# Antibody substitutions against the Lacticaseibacillus paracasei penicillinase repressor

Target sequence: MKIGMLTKRELQIMQILWNSATALSVREITSLSDNLSQNTVQAVLRKLLSEHVIEVDGIGQSGTVHTRNFIASLSQEDYFKKIMSPSALKNLVSHFIDSTTETSEIDELASLVREKQKDLRKNSK

Starting Fv, numbered sequentially along each chain: VH: EVQLVQSGAEVKKPGESLRISCKGSGYDFNNNFTEWVRQMPGKGLEWMGDILPKLSFINYSPSFQGHVTISADKSISTAYLQWSSLKASDTAMYYCARERFTRKKYDTYWGQGTLVTVSS VL: DIVMTQTPLSLPVTPGEPASISCKSSQSFDDDDDDNQYLTWYLQKPGQSPQLLIYWASTRASGVPDRFSGSGSGTDFTLKISRVEAEDVGVYYCQNINVEYITFGQGTKLEIK

Backbone model:
Amino acid sequence: MKIGMLTKRELQIMQILWNSATALSVREITSLSDNLSQNTVQAVLRKLLSEHVIEVDGIGQSGTVHTRNFIASLSQEDYFKKIMSPSALKNLVSHFIDSTTETSEIDELASLVREKQKDLRKNSK
Amino acid sequence: EVQLVQSGAEVKKPGESLRISCKGSGYDFNNNFTEWVRQMPGKGLEWMGDILPKLSFINYSPSFQGHVTISADKSISTAYLQWSSLKASDTAMYYCARERFTRKKYDTYWGQGTLVTVSS
Amino acid sequence: DIVMTQTPLSLPVTPGEPASISCKSSQSFDDDDDDNQYLTWYLQKPGQSPQLLIYWASTRASGVPDRFSGSGSGTDFTLKISRVEAEDVGVYYCQNINVEYITFGQGTKLEIK
Repeated sequence: MKIGMLTKRELQIMQILWNSATALSVREITSLSDNLSQNTVQAVLRKLLSEHVIEVDGIGQSGTVHTRNFIASLSQEDYFKKIMSPSALKNLVSHFIDSTTETSEIDELASLVREKQKDLRKNSK
Repeated sequence: EVQLVQSGAEVKKPGESLRISCKGSGYDFNNNFTEWVRQMPGKGLEWMGDILPKLSFINYSPSFQGHVTISADKSISTAYLQWSSLKASDTAMYYCARERFTRKKYDTYWGQGTLVTVSS
Repeated sequence: DIVMTQTPLSLPVTPGEPASISCKSSQSFDDDDDDNQYLTWYLQKPGQSPQLLIYWASTRASGVPDRFSGSGSGTDFTLKISRVEAEDVGVYYCQNINVEYITFGQGTKLEIK
């Protein structure tokens, strides 16, 4: 998927979806946004569907009306990886490593790096 | 180039079934909404519903919910509008349209229309 | 559901004069952000399929003359034609788009006096 920078309102909606454990209805997204009208949320969701940034995860019910629930198909990690320079990404990872105080997190990261090093050395022969 | 080619005019009697078609070419049909719009003689445009084929995501206007069926065949890039039992009040021009909705641009591309006449 | 109300419904105009068509939405887009005014204008000339004139309230579609302009935000939107020409006759529709439905206004029939 080729994705440029999200607009302000697209990003507000995507952040709501990325922070949610479940798919959300238009009403739920609007309620969580604090400052977007339902009409705006609905229009932006249509744009996001048309560009495959989100998907429909199921049909819920609100009162006596069937509702649709939306979920991000573009992950937050993939979005920021795409719009940040390689050097900015490295700096972000460095700052994350420097700020962590949990040895279990550092051990996990070290394992991932070691596994990737093995892969790259095996394929560069 | 983008094209939407609709099936030909139909003359039907009340109670008969009908399926009309809209074939899209020159774009990714499965990843685009196809709209259906009715225009009764001398009247305005009425949105009937749409379909996003890849997701099987179908919407109906409340006025048409339960009265028509919208579907698509992804393998031949064709959307359908179907009645199980036509009424004289279904006499109208029916348009399909492709919506292109991106972060930077909005476009619509329209078929030529299908005239449906329902009379006894 | 959203209702789009157009005024006037009939608009006779002398060639060369300006024309203005109003569209009011029953629900608001956010007033402080023009980037998200997803309001569309169409012209349907006699015997033709509708054609896109304006999208996102104020952006002219490709090939549309600059005598056509759109404006507005929130609930109130306007299409203006600075100098009406004979080829501008037809019915003008505003349109709202959302994830589950689309709504057209009733149409404004523009005629030459």

All structures and outcomes here were computed, and none was confirmed by experiment.

## Round 1: heavy-chain F33P, I58V and R103N

Heavy-chain F33P, I58V and R103N produced a large predicted loss. In the parent, Phe33 lay against target Arg46, the Ile58 backbone hydrogen-bonded to target Arg68, and Arg103 met target Glu10 and Glu51. The variant could not be placed reliably, leaving the cause unresolved.

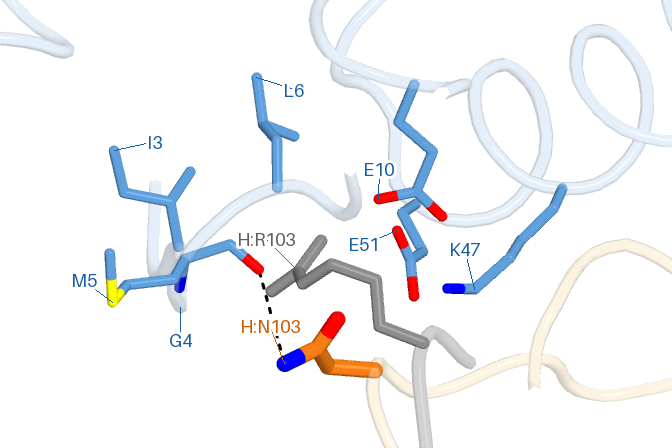
Heavy-chain R103N near target Glu10 and Glu51, with the old side chain gray, the new orange and the target blue. The close-ups each come from a single predicted structure, whose polar contacts are dashed; the discussion ignores those that don't recur across predictions.

## Round 2: heavy-chain I58A and light-chain F29R

With heavy-chain I58A and light-chain F29R, the modelled interface deteriorated sharply. Phe29, in CDR-L1, had rested on target Asn39 and Thr40. Arginine may replace that aromatic surface poorly, but no dependable binding geometry emerged.

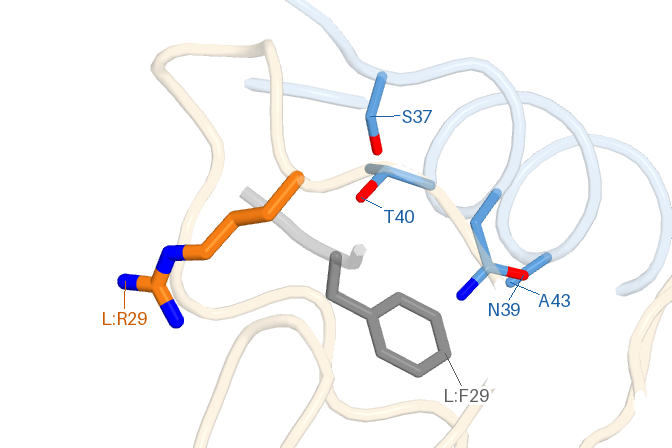
Light-chain F29R overlaid on the parent's pose, near target Asn39 and Thr40.

## Round 3: heavy-chain K54R and L55Y

Heavy-chain K54R and L55Y gave a predicted gain and defined the new parent. In CDR-H2, Arg54 settled against target His52, which lysine had only grazed. Tyr55 kept leucine's contact with target Glu55, reached Leu49 and hydrogen-bonded to His52. Tyrosine's ring and hydroxyl plausibly suit this partly polar patch, though either substitution could have contributed.

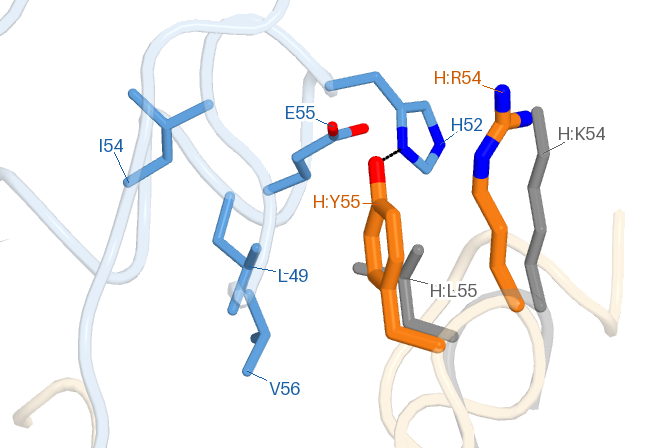
Heavy-chain K54R and L55Y beside target Leu49, His52 and Glu55.

## Round 4: heavy-chain Y55R and I58D, light-chain D30E

Heavy-chain Y55R and I58D with light-chain D30E underperformed badly in silico. Arg55 and Asp58 formed salt bridges to target Glu55 and Arg68, respectively. However, position 55 lost target Leu49 and His52, and Glu30 lacked aspartate's side-chain hydrogen bond to target Thr40. Charge pairing apparently could not compensate for the poorer fit.

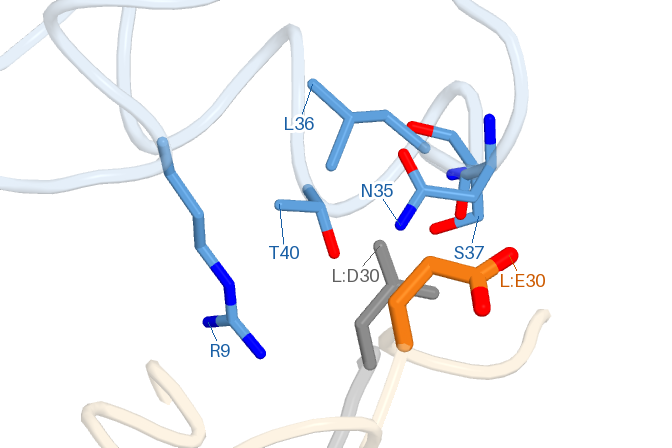
Light-chain D30E near target Leu36, Ser37 and Thr40.

## Round 5: heavy-chain N31P and N59P, light-chain Y38W

A predicted loss followed heavy-chain N31P and N59P with light-chain Y38W. The prolines removed the hydrogen bonds from Asn31 to target His52 and Asn59 to target Arg68, and the neighbouring heavy-chain Ile58 lost its backbone bond too. Trp38 touched target Ala43 and Lys47 without tyrosine's hydrogen bond. Proline's rigidity may have distorted CDR-H2.

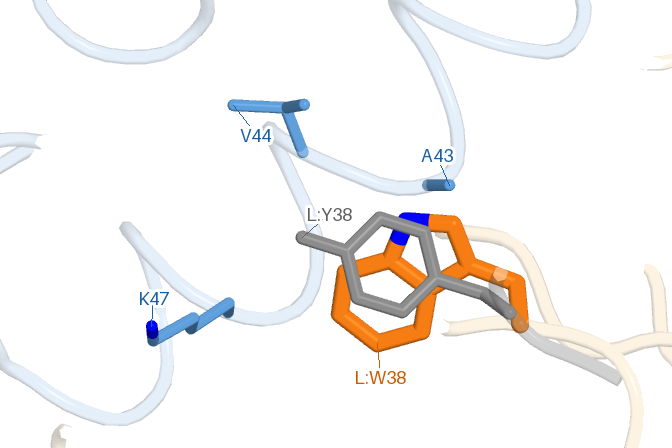
Light-chain Y38W beside target Ala43, Val44 and Lys47.

## Round 6: heavy-chain S56G and light-chain Y38F

Heavy-chain S56G with light-chain Y38F left the prediction essentially unchanged, and the parent stayed. Ser56 had only brushed the target, and glycine made no lasting contact. Phe38 lay against target Ala43 and Lys47, suggesting that tyrosine's hydrogen bond to Lys47 was dispensable.

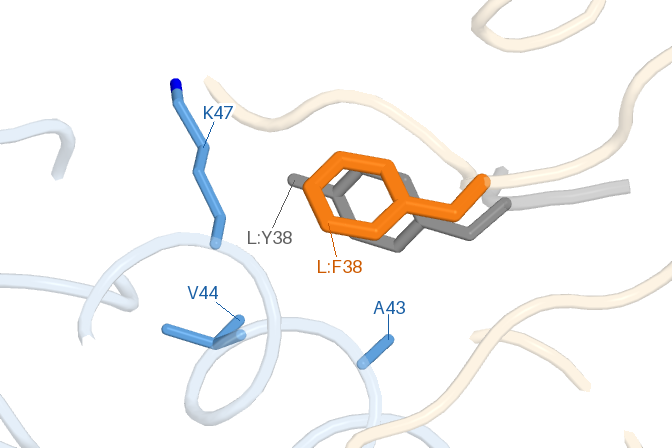
Light-chain Y38F facing target Ala43 and Lys47.

## Round 7: heavy-chain F33R and Y55M

Heavy-chain F33R and Y55M brought a steep predicted loss. Both removed rings that had contacted target Leu49. Arg33 would also put positive charge near target Arg46, and methionine lacks the hydroxyl that suited target His52. These remained inferences, since the variant's placement was uncertain.

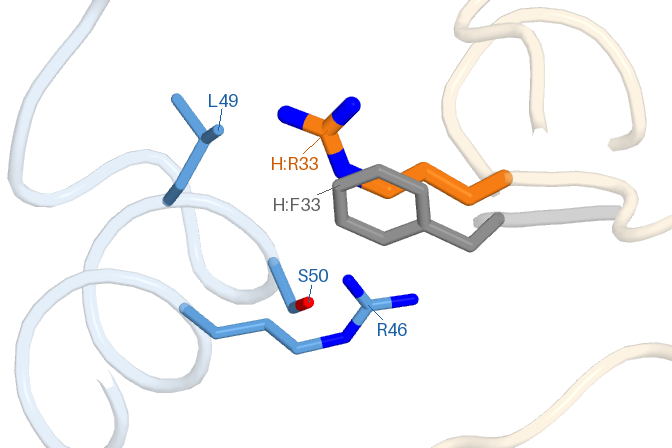
Heavy-chain F33R superimposed on the parent's pose, near target Arg46 and Leu49.

## Round 8: heavy-chain R103Q and light-chain V99Q

After heavy-chain R103Q and light-chain V99Q, the modelled interface deteriorated severely. Arg103 had formed a salt bridge with target Glu51, while Val99, in CDR-L3, had nestled among target Gln42, Leu45, Arg46 and Phe70. Polar glutamine may fit that partly hydrophobic site poorly, but there was no credible complex to inspect.

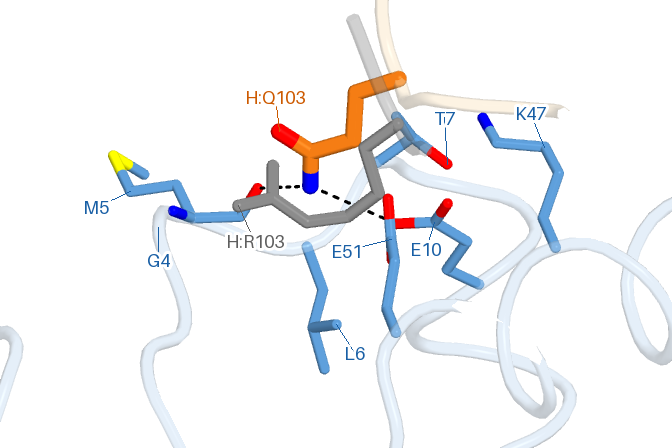
Heavy-chain R103Q near target Glu10, Lys47 and Glu51.

## Round 9: heavy-chain T102Q and R103Q, light-chain V99F

Heavy-chain T102Q and R103Q with light-chain V99F also fell far below the parent in silico. Thr102 and Arg103 had both met target Glu51, and the new contacts could not be established. Phenylalanine kept position 99 hydrophobic, so size might matter there, although R103Q accompanied both substitutions of this valine.

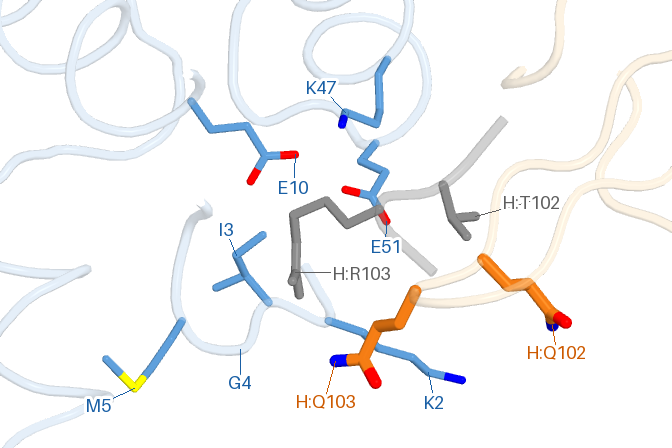
Heavy-chain T102Q and R103Q laid onto the parent's pose, near target Glu10 and Glu51.

## Round 10: light-chain F29Y and Y38G

Light-chain F29Y and Y38G performed about as well as the parent in silico and were not kept. Tyr29 preserved phenylalanine's contact with target Asn39. Gly38 gave up the bond to target Lys47 and scarcely reached Ala43, so even the ring at position 38 appeared expendable.

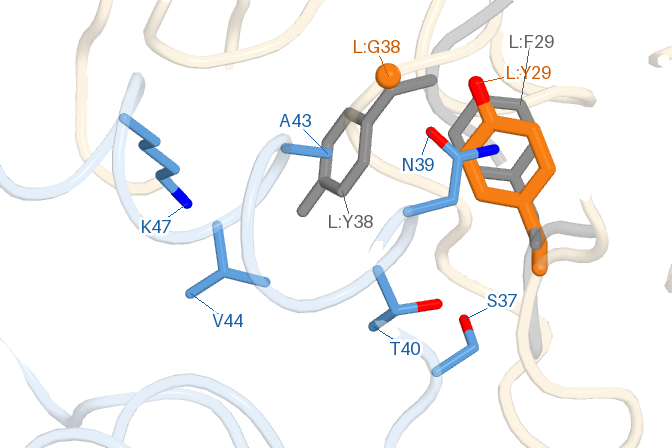
Light-chain F29Y and Y38G near target Asn39, Ala43 and Lys47.

## Round 11: light-chain D32E, D34F and N98G

With light-chain D32E, D34F and N98G, the modelled interface improved, and all were carried forward. Glu32 retained the salt bridge to target Arg9, whereas Phe34 lost aspartate's contact with target Lys8. Gly98 shed asparagine's interactions with target Gln42 but kept the backbone bond to Arg46. Light-chain Val99 and Glu100 gained backbone hydrogen bonds to Gln42, perhaps because glycine let the loop settle closer, though its contribution was not isolated.

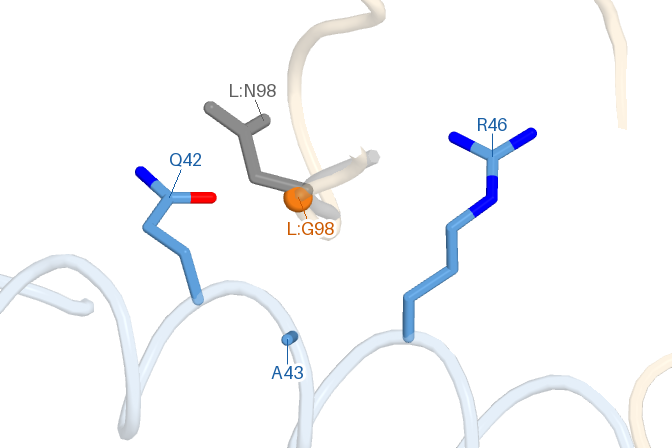
Light-chain N98G beside target Gln42, Ala43 and Arg46.

## Round 12: heavy-chain F101Y and R103G, light-chain E32D

Heavy-chain F101Y and R103G with light-chain E32D outperformed the parent in silico and replaced it. In CDR-H3, Phe101 had lain against target Arg46 and Lys47; tyrosine met Lys47, Ser50 and Glu51, a polar surface that may suit its hydroxyl. The restored Asp32 still paired with target Arg9. Gly103 surrendered arginine's extensive contacts, including a salt bridge to target Glu10. The contacts did not readily explain the gain, but Arg103 was evidently not essential here.

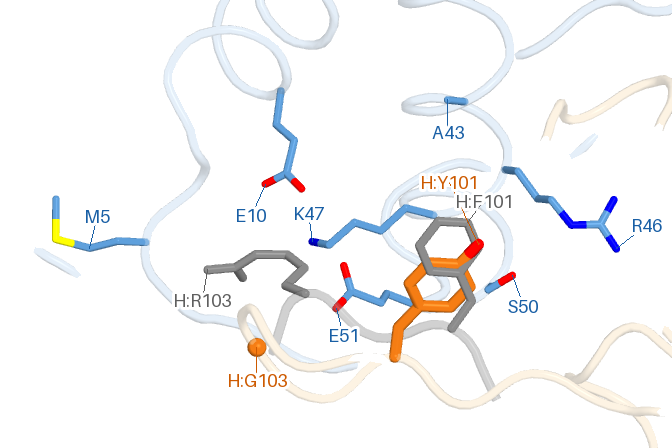
Heavy-chain F101Y and R103G near target Lys47, Ser50 and Glu51.

## Round 13: light-chain D30S, Q37I and I97L

Light-chain D30S, Q37I and I97L made no appreciable predicted difference, so the parent remained. Ser30 hydrogen-bonded to target Thr40 but lost aspartate's links to Arg9 and Ser37. Light-chain Asp35 gained contacts with target Thr7 and Arg9, possibly compensating. Position 37 stayed off the interface, and Leu97 lay against target Arg46 as isoleucine had.

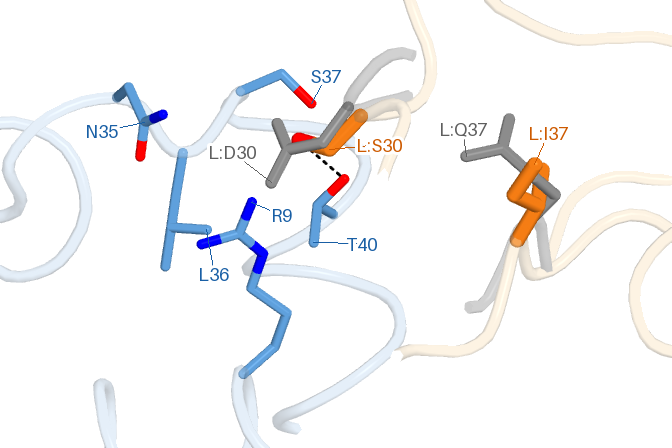
Light-chain D30S and Q37I, shown with target Arg9, Ser37 and Thr40.

## Round 14: heavy-chain I58L, light-chain I97F and G98Y

Heavy-chain I58L with light-chain I97F and G98Y caused a large predicted loss. Ile58 had bonded to target Arg68 through its backbone, and Ile97 and Gly98 had both contacted target Arg46. Adjacent aromatic rings might crowd CDR-L3, but the variant found no trustworthy orientation in which to check this.

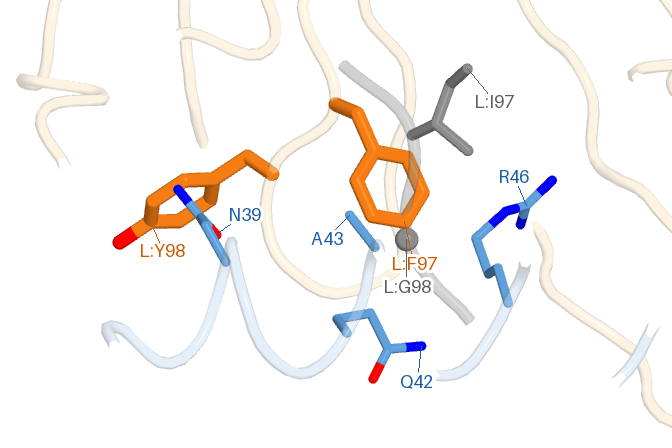
Light-chain I97F and G98Y near target Gln42 and Arg46.

## Round 15: heavy-chain L52E and N59Y, light-chain Y101R

The modelled interface deteriorated greatly with heavy-chain L52E and N59Y plus light-chain Y101R. Glu52 lost leucine's contact with target Leu49, Tyr59 touched target Arg68 without asparagine's hydrogen bond, and Arg101 largely withdrew from target Gln42. The antibody shifted, and heavy-chain Tyr55 lost target Leu49, Glu55 and Val56. Charge beside the hydrophobic Leu49 may have contributed.

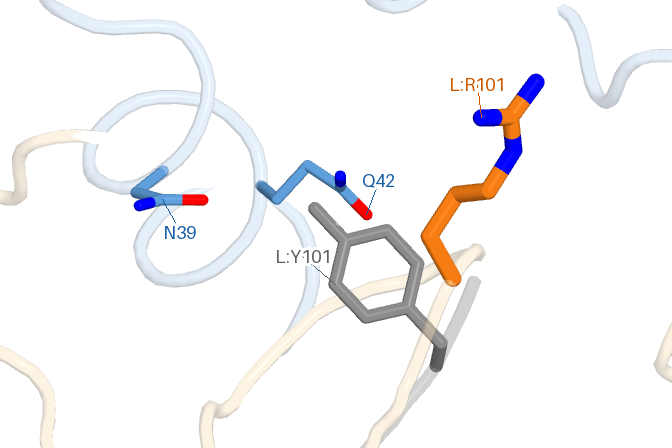
Light-chain Y101R near target Asn39 and Gln42.

## The resulting design

The round 12 design was the best overall, far outperforming the start in silico, with a moderately confident interface. It carried heavy-chain K54R, L55Y, F101Y and R103G and light-chain D34F and N98G.

Its sequence: VH: EVQLVQSGAEVKKPGESLRISCKGSGYDFNNNFTEWVRQMPGKGLEWMGDILPRYSFINYSPSFQGHVTISADKSISTAYLQWSSLKASDTAMYYCARERYTGKKYDTYWGQGTLVTVSS VL: DIVMTQTPLSLPVTPGEPASISCKSSQSFDDDDFDNQYLTWYLQKPGQSPQLLIYWASTRASGVPDRFSGSGSGTDFTLKISRVEAEDVGVYYCQNIGVEYITFGQGTKLEIK

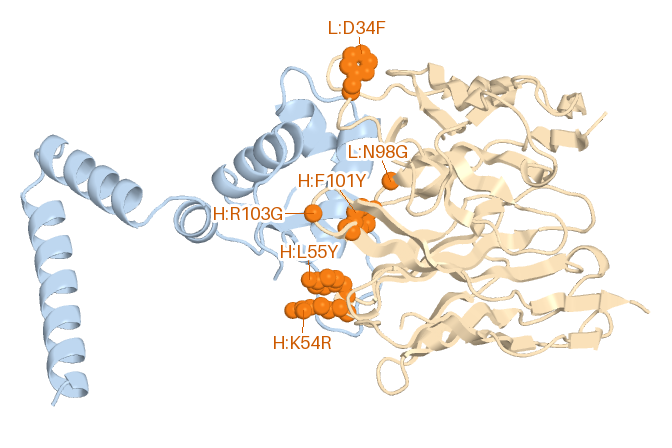
The final complex, with the target pale blue, the antibody pale orange and side chains differing from the start as orange spheres.

## What the predictions favor

The predictions favored acidic and hydrophobic partners around target Arg46: heavy-chain Glu35, Asp50 and Glu99 supplied salt bridges, alongside heavy-chain Phe33 and light-chain Ile97 and Ile102. Target Leu49 and Val56 suited the hydrophobic cluster of heavy-chain Leu52, Tyr55 and Phe57, with Arg54 and Tyr55 hydrogen-bonding to target His52. Heavy-chain Tyr101 covered target Lys47, Ser50 and Glu51, while the heavy-chain Ile58 backbone and Asn59 held target Arg68.

In the light chain, the models favored a compact Gly98–Val99 turn against target Gln42, Leu45, Arg46 and Phe70, an aromatic residue at 29 against target Asn39, and CDR-L1 acids near target Arg9. Light-chain position 38 and heavy-chain position 103 tolerated glycine.

The predictions argued against charge at heavy-chain 33, 52 or 55, proline at heavy-chain 31, 33 or 59, and extra bulk at light-chain 97–99. Every replacement of heavy-chain Ile58 also accompanied a large predicted loss. Because substitutions always came in groups, these cautions rested on combinations rather than isolated effects.